# Reading a nanobody interface, swap by swap

The surface in question lies near the C-terminal end of the target, where a strand, a stretch of helix and neighboring loops form one patch. The target is a bifunctional RNase H/acid phosphatase from Pseudomonadota, possibly just one domain of it, and the binder is a 125-residue nanobody. All structures and binding effects described here are computed predictions, not measurements.

Target sequence: MPRLFLVRHAEPATSWGGEALDPGLSDLGREQAEAAAKSLSAIGNLAVVSSPMLRCRETAAPYAALRGVAPRIEPRVSEVVAPASVQDRRNWLRETFPWDDGVVRRQWNDVAEDLRAWREACGAALREMTTDTVVFTHFIAINAIVSAASKSAETIVFRPAHCSITELELASTGLRVVRLGGEMRSADVR

Starting nanobody: DVQLVESGGGLVQPGGSLRLSCAASGRTFSKRIIGWFRQAPGKAREFVVAIHGSIRSDDAVSLEGRFTISRDNAKNTVYLQINSLRPEDTAVYYCASTREGYTELLLRESDVAYWGQGTLVTVSS

Predicted complex (target, then binder):
Amino acid sequence: MPRLFLVRHAEPATSWGGEALDPGLSDLGREQAEAAAKSLSAIGNLAVVSSPMLRCRETAAPYAALRGVAPRIEPRVSEVVAPASVQDRRNWLRETFPWDDGVVRRQWNDVAEDLRAWREACGAALREMTTDTVVFTHFIAINAIVSAASKSAETIVFRPAHCSITELELASTGLRVVRLGGEMRSADVR
Amino acid sequence: DVQLVESGGGLVQPGGSLRLSCAASGRTFSKRIIGWFRQAPGKAREFVVAIHGSIRSDDAVSLEGRFTISRDNAKNTVYLQINSLRPEDTAVYYCASTREGYTELLLRESDVAYWGQGTLVTVSS
């Protein structure tokens, strides 16, 4: 059964929903990515898959270099996309996927159908994997996958920190949650 | 401190179903992993399944998906649904809780901070 490791990208150069469209990593983010590569090397020789977003590709790069491979780009594990009509993407994210402590979570049945389809696509991408794989992806995508694997209706089930590693196992019955990645502290909200 | 009280054990026939309850008390119930272990006669205590918030593990692979954990936050109670019961499922079932901040859903005994007293499930034809 393939072991699948979801890594939230390292700290980006600008805050989540900020001014840049596709930022790379901050200096701290590059340090986090190097540390993640060491942790992943201790796990084993993993196939490398990444979201197309620069912050994910840059997070994957140190481990991919150790493996001597180029990451495979998988668009289905990319960042959730706000509707074109949305003027304030950050506010849309907080309203659609509330993640603060003590805040009531939105339910997947209560969000737009295209978001539910996106969630299914995230899961489908993982279910197609045939070898032990690390997937560099995003906060919301990790929650979409983990909530589906644990049969939770909540849009946000935990708050994975930058470069945290969440382990799943692809069994004949579907994805199983093995281990949650470390959760962010308030200082990680960027 | 956390107190864990199991209930719902009893005698069932093979192929039957049973739901165990674990009532938790204490201020930190919602921030802990709650899980079930079992101990069959003459055997070591083994992990069954766990839940963290709304995230549940699958049961142990050897249990073939027959064991499902769920949670009722309003009642501070965790449930273990056991389906398609077999004689080898005969055991004392223990509710268990980790300390706050623990994130490994596949628990070992060493990860457990608090144990319930256990409830006996007997599967007999």

Numbering runs sequentially along each chain, without an antibody scheme. Every swap is made in the binder, and each candidate is compared with the reference, the best design so far. The first reference is the starting nanobody, which the prediction cannot place reliably on the target.

## 1. D58N and T103V

Neither Asp58 in CDR2 nor Thr103 in CDR3 has a known partner. What happens when one loses its charge and the other its hydroxyl?

The candidate ranks worse and is dropped. Its placement is also uncertain, and neither swap can be blamed individually.

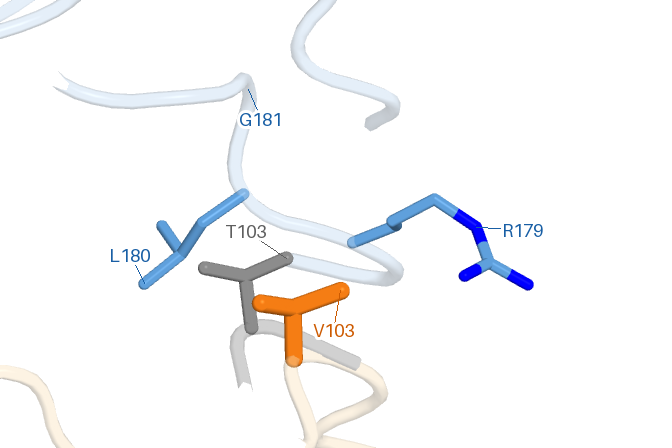
T103V near the target's Arg179, Leu180 and Gly181, with the old side chain gray, the new one orange and target residues blue. These views use one predicted model apiece and draw its polar contacts as dashes; the text counts only contacts that most of the models share.

## 2. D59N

Asp59 in CDR2 has no dependable contacts either. Does turning its acid into an amide matter?

Computed binding stays about level, and the reference stands. The binding position remains unresolved, with no sign that this charge matters much here.

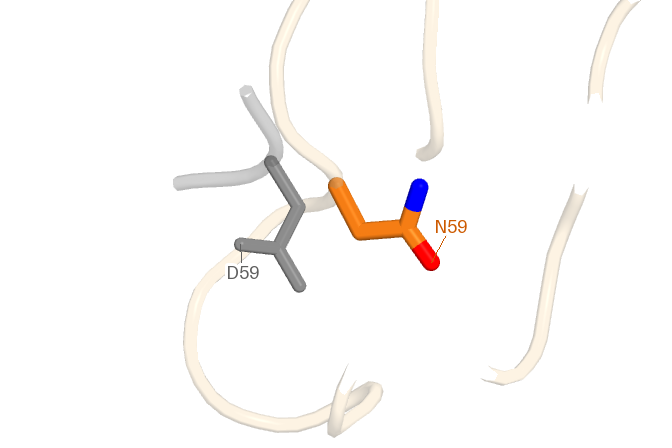
D59N, with no target residue close enough to draw.

## 3. D58E

Glutamate keeps the charge of the unplaced Asp58 and adds a carbon. Is the extra reach useful?

The swap is computed to be unfavorable and is set aside. No trustworthy contacts emerge to explain why.

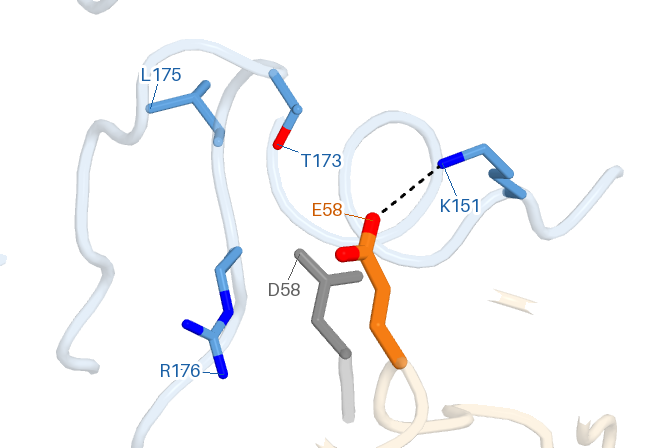
D58E with the target's Lys151, Thr173, Leu175 and Arg176.

## 4. T103F

Thr103, still without an assigned partner, becomes a large aromatic residue. How does CDR3 take the bulk?

This candidate ranks below the reference, which is retained. Crowding or the missing hydroxyl could be responsible, but the model is too uncertain to say.

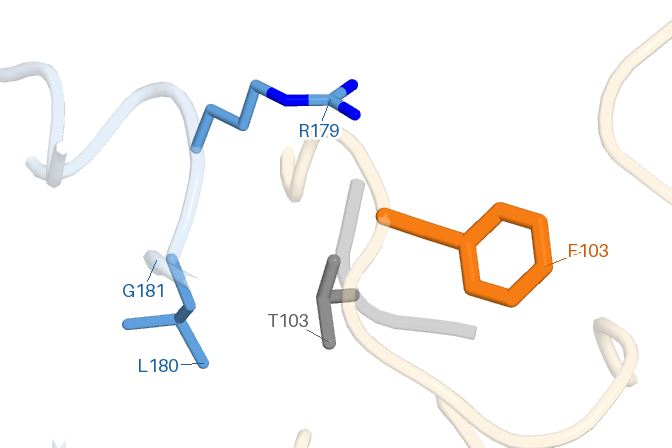
T103F beside the target's Arg179, Leu180 and Gly181.

## 5. H52K and R56N

These swaps shift a positive charge along CDR2, from Arg56 to the site of His52, neither of which has established contacts. What does the move do?

Computed binding goes down, and both swaps are discarded. The nanobody finds no convincing position, leaving the cause open.

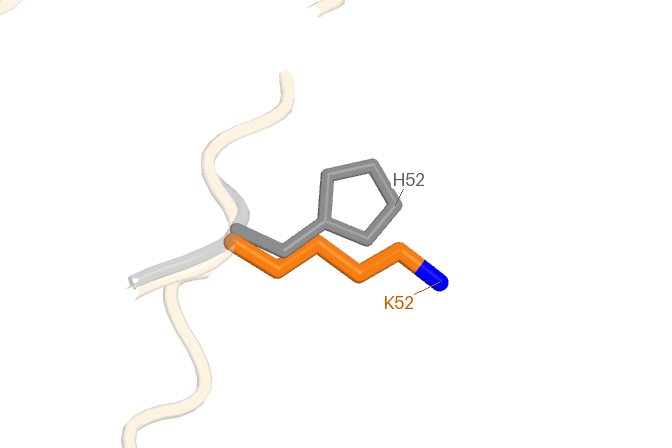
H52K, with the old binder laid onto the new pose and no target residue close enough to draw.

## 6. D58L and L105I

Asp58 turns hydrophobic, while Leu105 in CDR3 becomes its isomer, branched nearer the backbone. Neither original has a reliable partner. How does the pair fare?

It ranks worse and goes no further. With docking still ambiguous, neither new side chain can be tied to the loss.

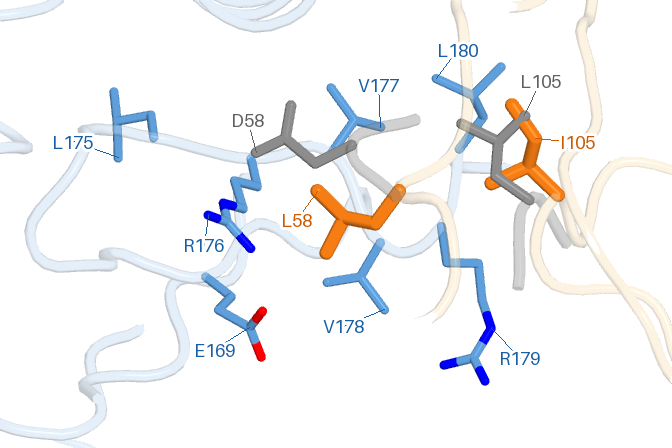
D58L and L105I with the target's Glu169 and Leu175 through Leu180.

## 7. D58F and L105G

The same two unplaced residues now change in opposite directions. What comes of a ring at 58 and no side chain at 105?

The combination is computed to be unfavorable, so the reference holds. Glycine may loosen CDR3, though no dependable structure supports that guess.

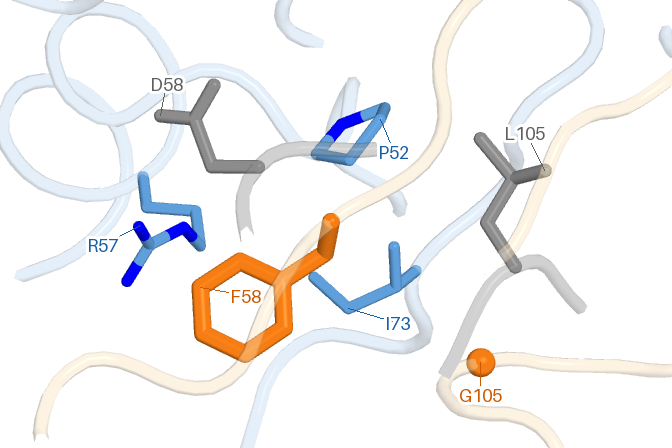
D58F and L105G, with the old binder laid onto the new pose, near the target's Pro52, Arg57 and Ile73.

## 8. T103V

Valine mimics the shape of Thr103, whose contacts remain unknown, but lacks its hydroxyl. What does this swap do without D58N?

Alone, it ranks lower and is left behind. The pose stays doubtful, but with both valine and phenylalanine falling short, the hydroxyl may be useful.

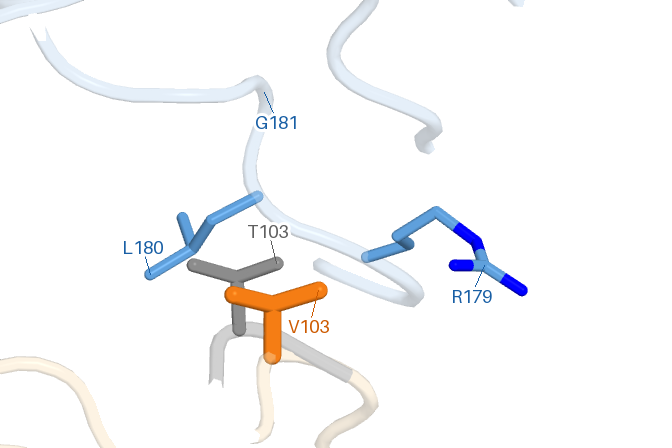
T103V alone, with the target's Arg179, Leu180 and Gly181.

## 9. S57T and L105G

Ser57 in CDR2 gains a methyl group as Leu105 loses its side chain, again with no firm contacts to go on. Which way does the balance tip?

Computed binding falls, and the reference is unchanged. The candidate has no settled placement. Both candidates with Gly105 lose ground, but each carries another swap.

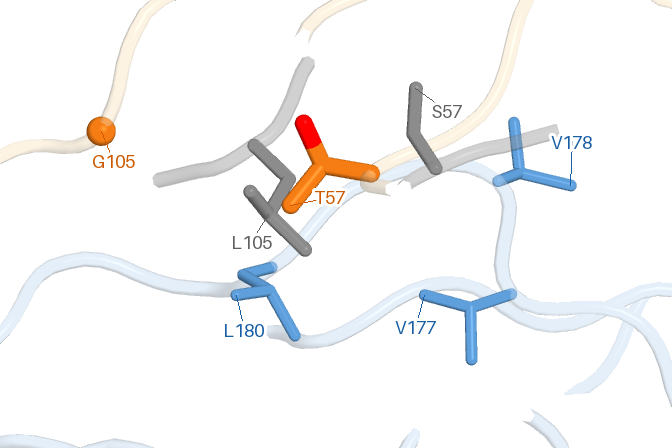
L105G and S57T, with the old binder laid onto the new pose, near the target's Val177, Val178 and Leu180.

## 10. I55L

Ile55 in CDR2 cannot yet be matched to any target residue. Is leucine, equally large and oily, interchangeable with it?

The swap is computed to be unfavorable and is not kept. Branching may matter here, although the uncertain model cannot show how.

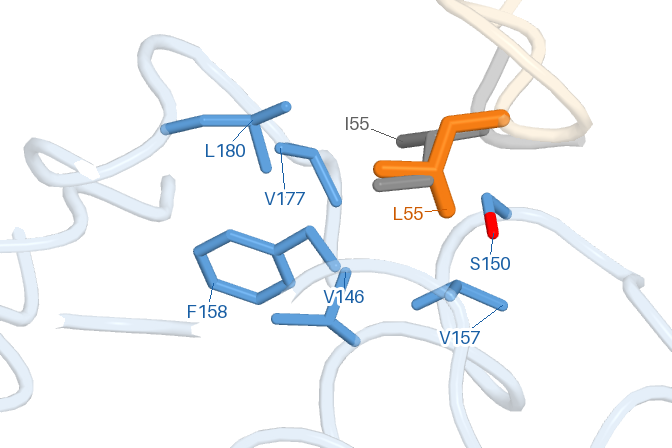
I55L among the target's Val146, Ser150, Val157, Phe158, Val177 and Leu180.

## 11. S54M and L105I

Small, polar Ser54 in CDR2 becomes a long hydrophobic residue, and Leu105 becomes isoleucine. Neither has defined contacts beforehand. What is the joint effect?

The candidate ranks worse, leaving the starting nanobody as the reference. No reliable interface appears that could separate the two effects.

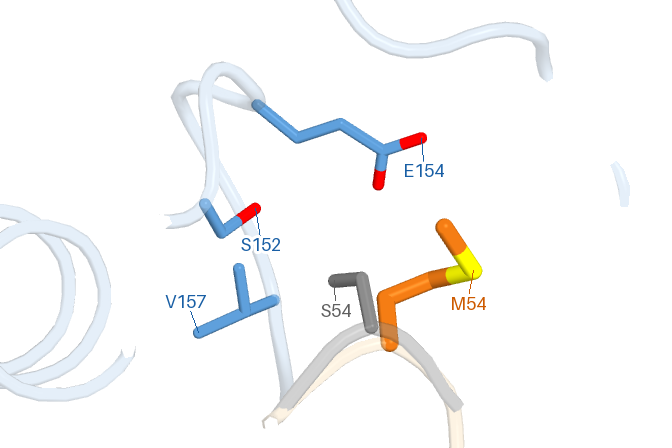
S54M near the target's Ser152, Glu154 and Val157.

## 12. E104R

Glu104 in CDR3 likewise has no known partner. What follows from reversing its charge?

Computed binding goes up sharply, and this candidate becomes the reference. The nanobody now has a credible position, with its Arg104 close to the target's Arg179.

Two positive charges would ordinarily repel, so this contact does not explain the gain. Arginines can stack against each other, but that is only a possibility here. Because the swap stands alone, it earns the credit even without a clear mechanism.

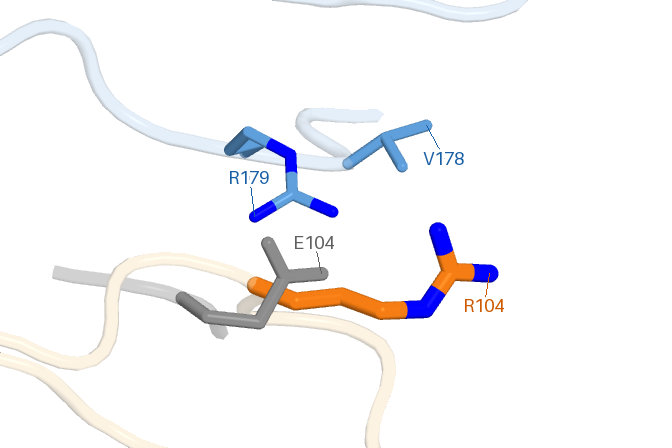
E104R with the target's Val178 and Arg179.

## 13. H52Y and D58N

In the reference, His52 rests against the target's Leu180, and Asp58 forms a salt bridge with the target's Lys151. What is the result of enlarging the ring and neutralizing the acid?

The modelled interface improves, and both swaps carry forward. Tyr52 keeps the Leu180 contact and adds a hydrogen bond to the target's Glu183. Asn58 gives up the salt bridge and only grazes the target's Ala149 and Arg176.

Elsewhere, the binder's Ser54 gains a hydrogen bond to the target's Ser152, its Ile55 meets the target's Ser150, and its Arg108 approaches the like-charged Arg179. A better-seated CDR2 plausibly outweighs the lost salt bridge, though neither swap is tested alone.

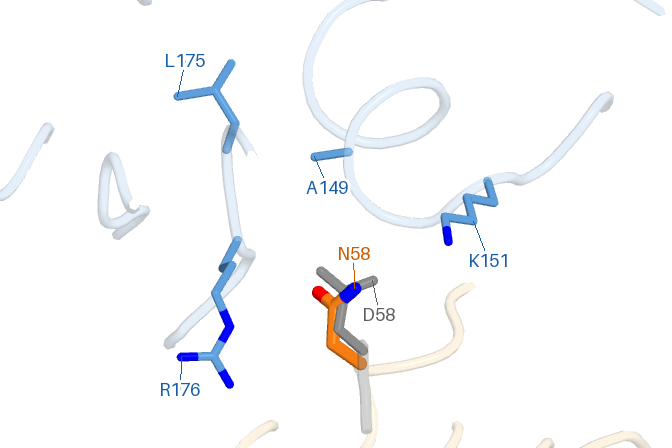
D58N with the target's Ala149, Lys151, Leu175 and Arg176.

## 14. N58Y and Y102D

Asn58 only brushes the target's Ala149 and Arg176, while Tyr102 in CDR3 makes no lasting contact. What if CDR2 gains a tyrosine and CDR3 trades one for an acid?

The candidate ranks higher and takes over as the reference. Tyr58 hydrogen-bonds through its own backbone to the target's Arg176, while Asp102 still has no steady partner.

The new bond may help anchor CDR2 on the target's strand. It does not involve the ring, however, and Asp102 could act indirectly, so the gain belongs to the pair.

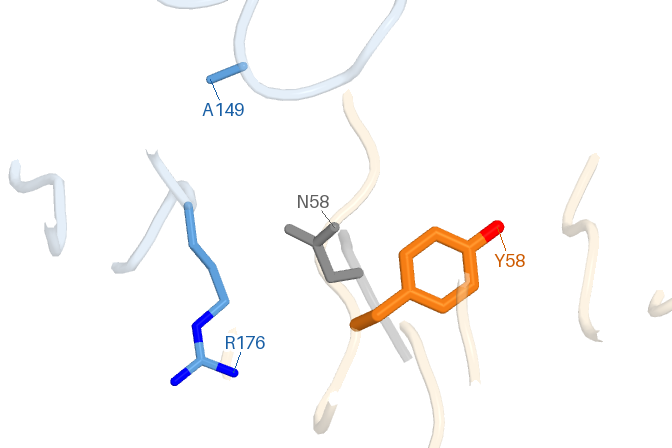
N58Y beside the target's Ala149 and Arg176.

## 15. S57Y

Ser57 hydrogen-bonds to the backbone of the target's Val177. How does a hydroxyl on a much larger side chain compare?

The modelled interface deteriorates badly, and the serine stays. Tyr57 reaches the target's Glu169 with a hydrogen bond and lies against Arg176 and Val177. However, the bond to the Val177 backbone disappears, and the binder's Ile55 loses touch with the target's Phe158.

The ring probably displaces a closely fitted loop, costing more than its new contacts return.

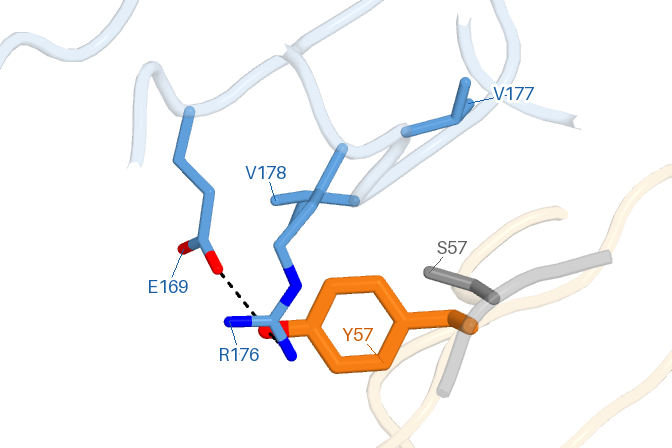
S57Y with the target's Glu169, Arg176, Val177 and Val178.

## 16. S54E and R104A

Ser54 hydrogen-bonds to the target's Ser152 and Glu154, and Arg104 lies against the target's Arg179. What happens with an acid at the first site and a short, neutral side chain at the second?

Computed binding goes down, so neither swap is adopted. Glu54 loses the serine's hydrogen bonds and presses against the like-charged Glu154. Ala104 barely reaches the target's Val178 and Arg179, and the binder's Arg108 is no longer near Arg179.

Repulsion between the acids and lost packing at 104 are both plausible causes. Removing the close positive charges is not enough to rescue the pair.

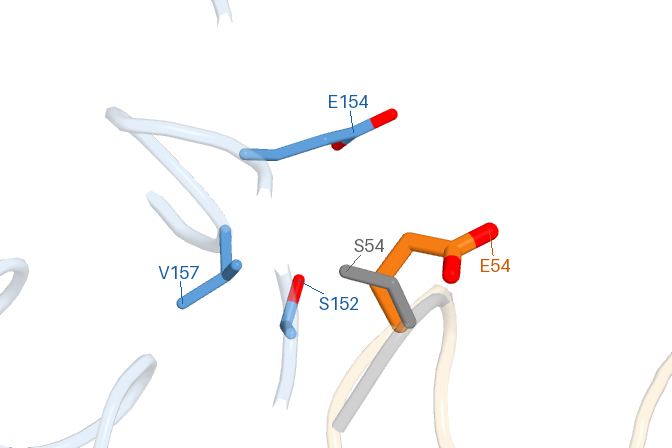
S54E with the target's Ser152, Glu154 and Val157.

## The resulting design

Candidate 14 is the best overall, carrying H52Y, D58Y, Y102D and E104R relative to the start. It ranks far higher than the starting nanobody, and its interface is predicted with confidence.

Final nanobody: DVQLVESGGGLVQPGGSLRLSCAASGRTFSKRIIGWFRQAPGKAREFVVAIYGSIRSYDAVSLEGRFTISRDNAKNTVYLQINSLRPEDTAVYYCASTREGDTRLLLRESDVAYWGQGTLVTVSS

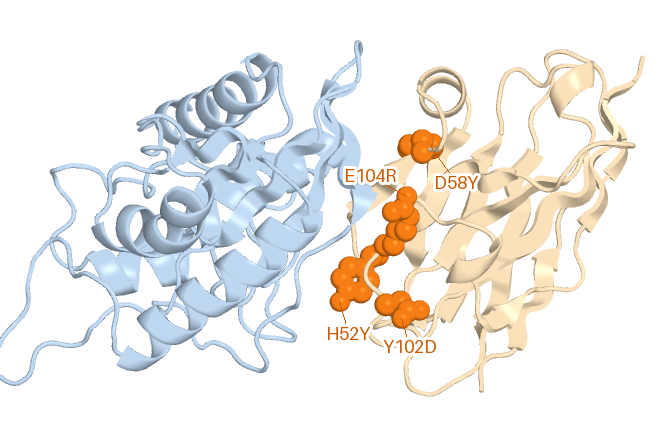
The whole final complex, with the target pale blue, the binder pale orange and side chains that differ from the start as orange spheres.

## What this target wants

The predictions favor a binder that engages the target's strand from Arg176 to Arg179, and the adjoining Leu180, with backbone hydrogen bonds. In CDR3, Thr103 pairs backbones with Leu180, as Leu105 and Leu106 do with Val178. Threonine suits 103, where it also hydrogen-bonds to Arg179, and the two leucines supply hydrophobic packing on Leu180 and Val178 respectively. Arginine is favored at 104, despite the neighboring positive charge.

In CDR2, the models favor isoleucine at 55, nestled against the target's Val146, Val157, Phe158, Val177 and Leu180. Small hydroxyl side chains at 54 and 57 reach the target's Ser152, Glu154 and Val177 backbone. Tyrosine at 52 offers both packing and a bond to Glu183, while the backbones of Tyr58 and Asp59 bond to Arg176. From the framework, Val61 touches the target's Thr173, and Glu64 forms a salt bridge with its Lys151.

The predictions argue most strongly against a bulky ring at 57 and the original glutamate at 104. An acid at 54, facing the target's Glu154, is also suspect, though tested only in a pair. Leucine at 55 and hydrophobic replacements at 103 are disfavored too, on evidence from poorly placed models.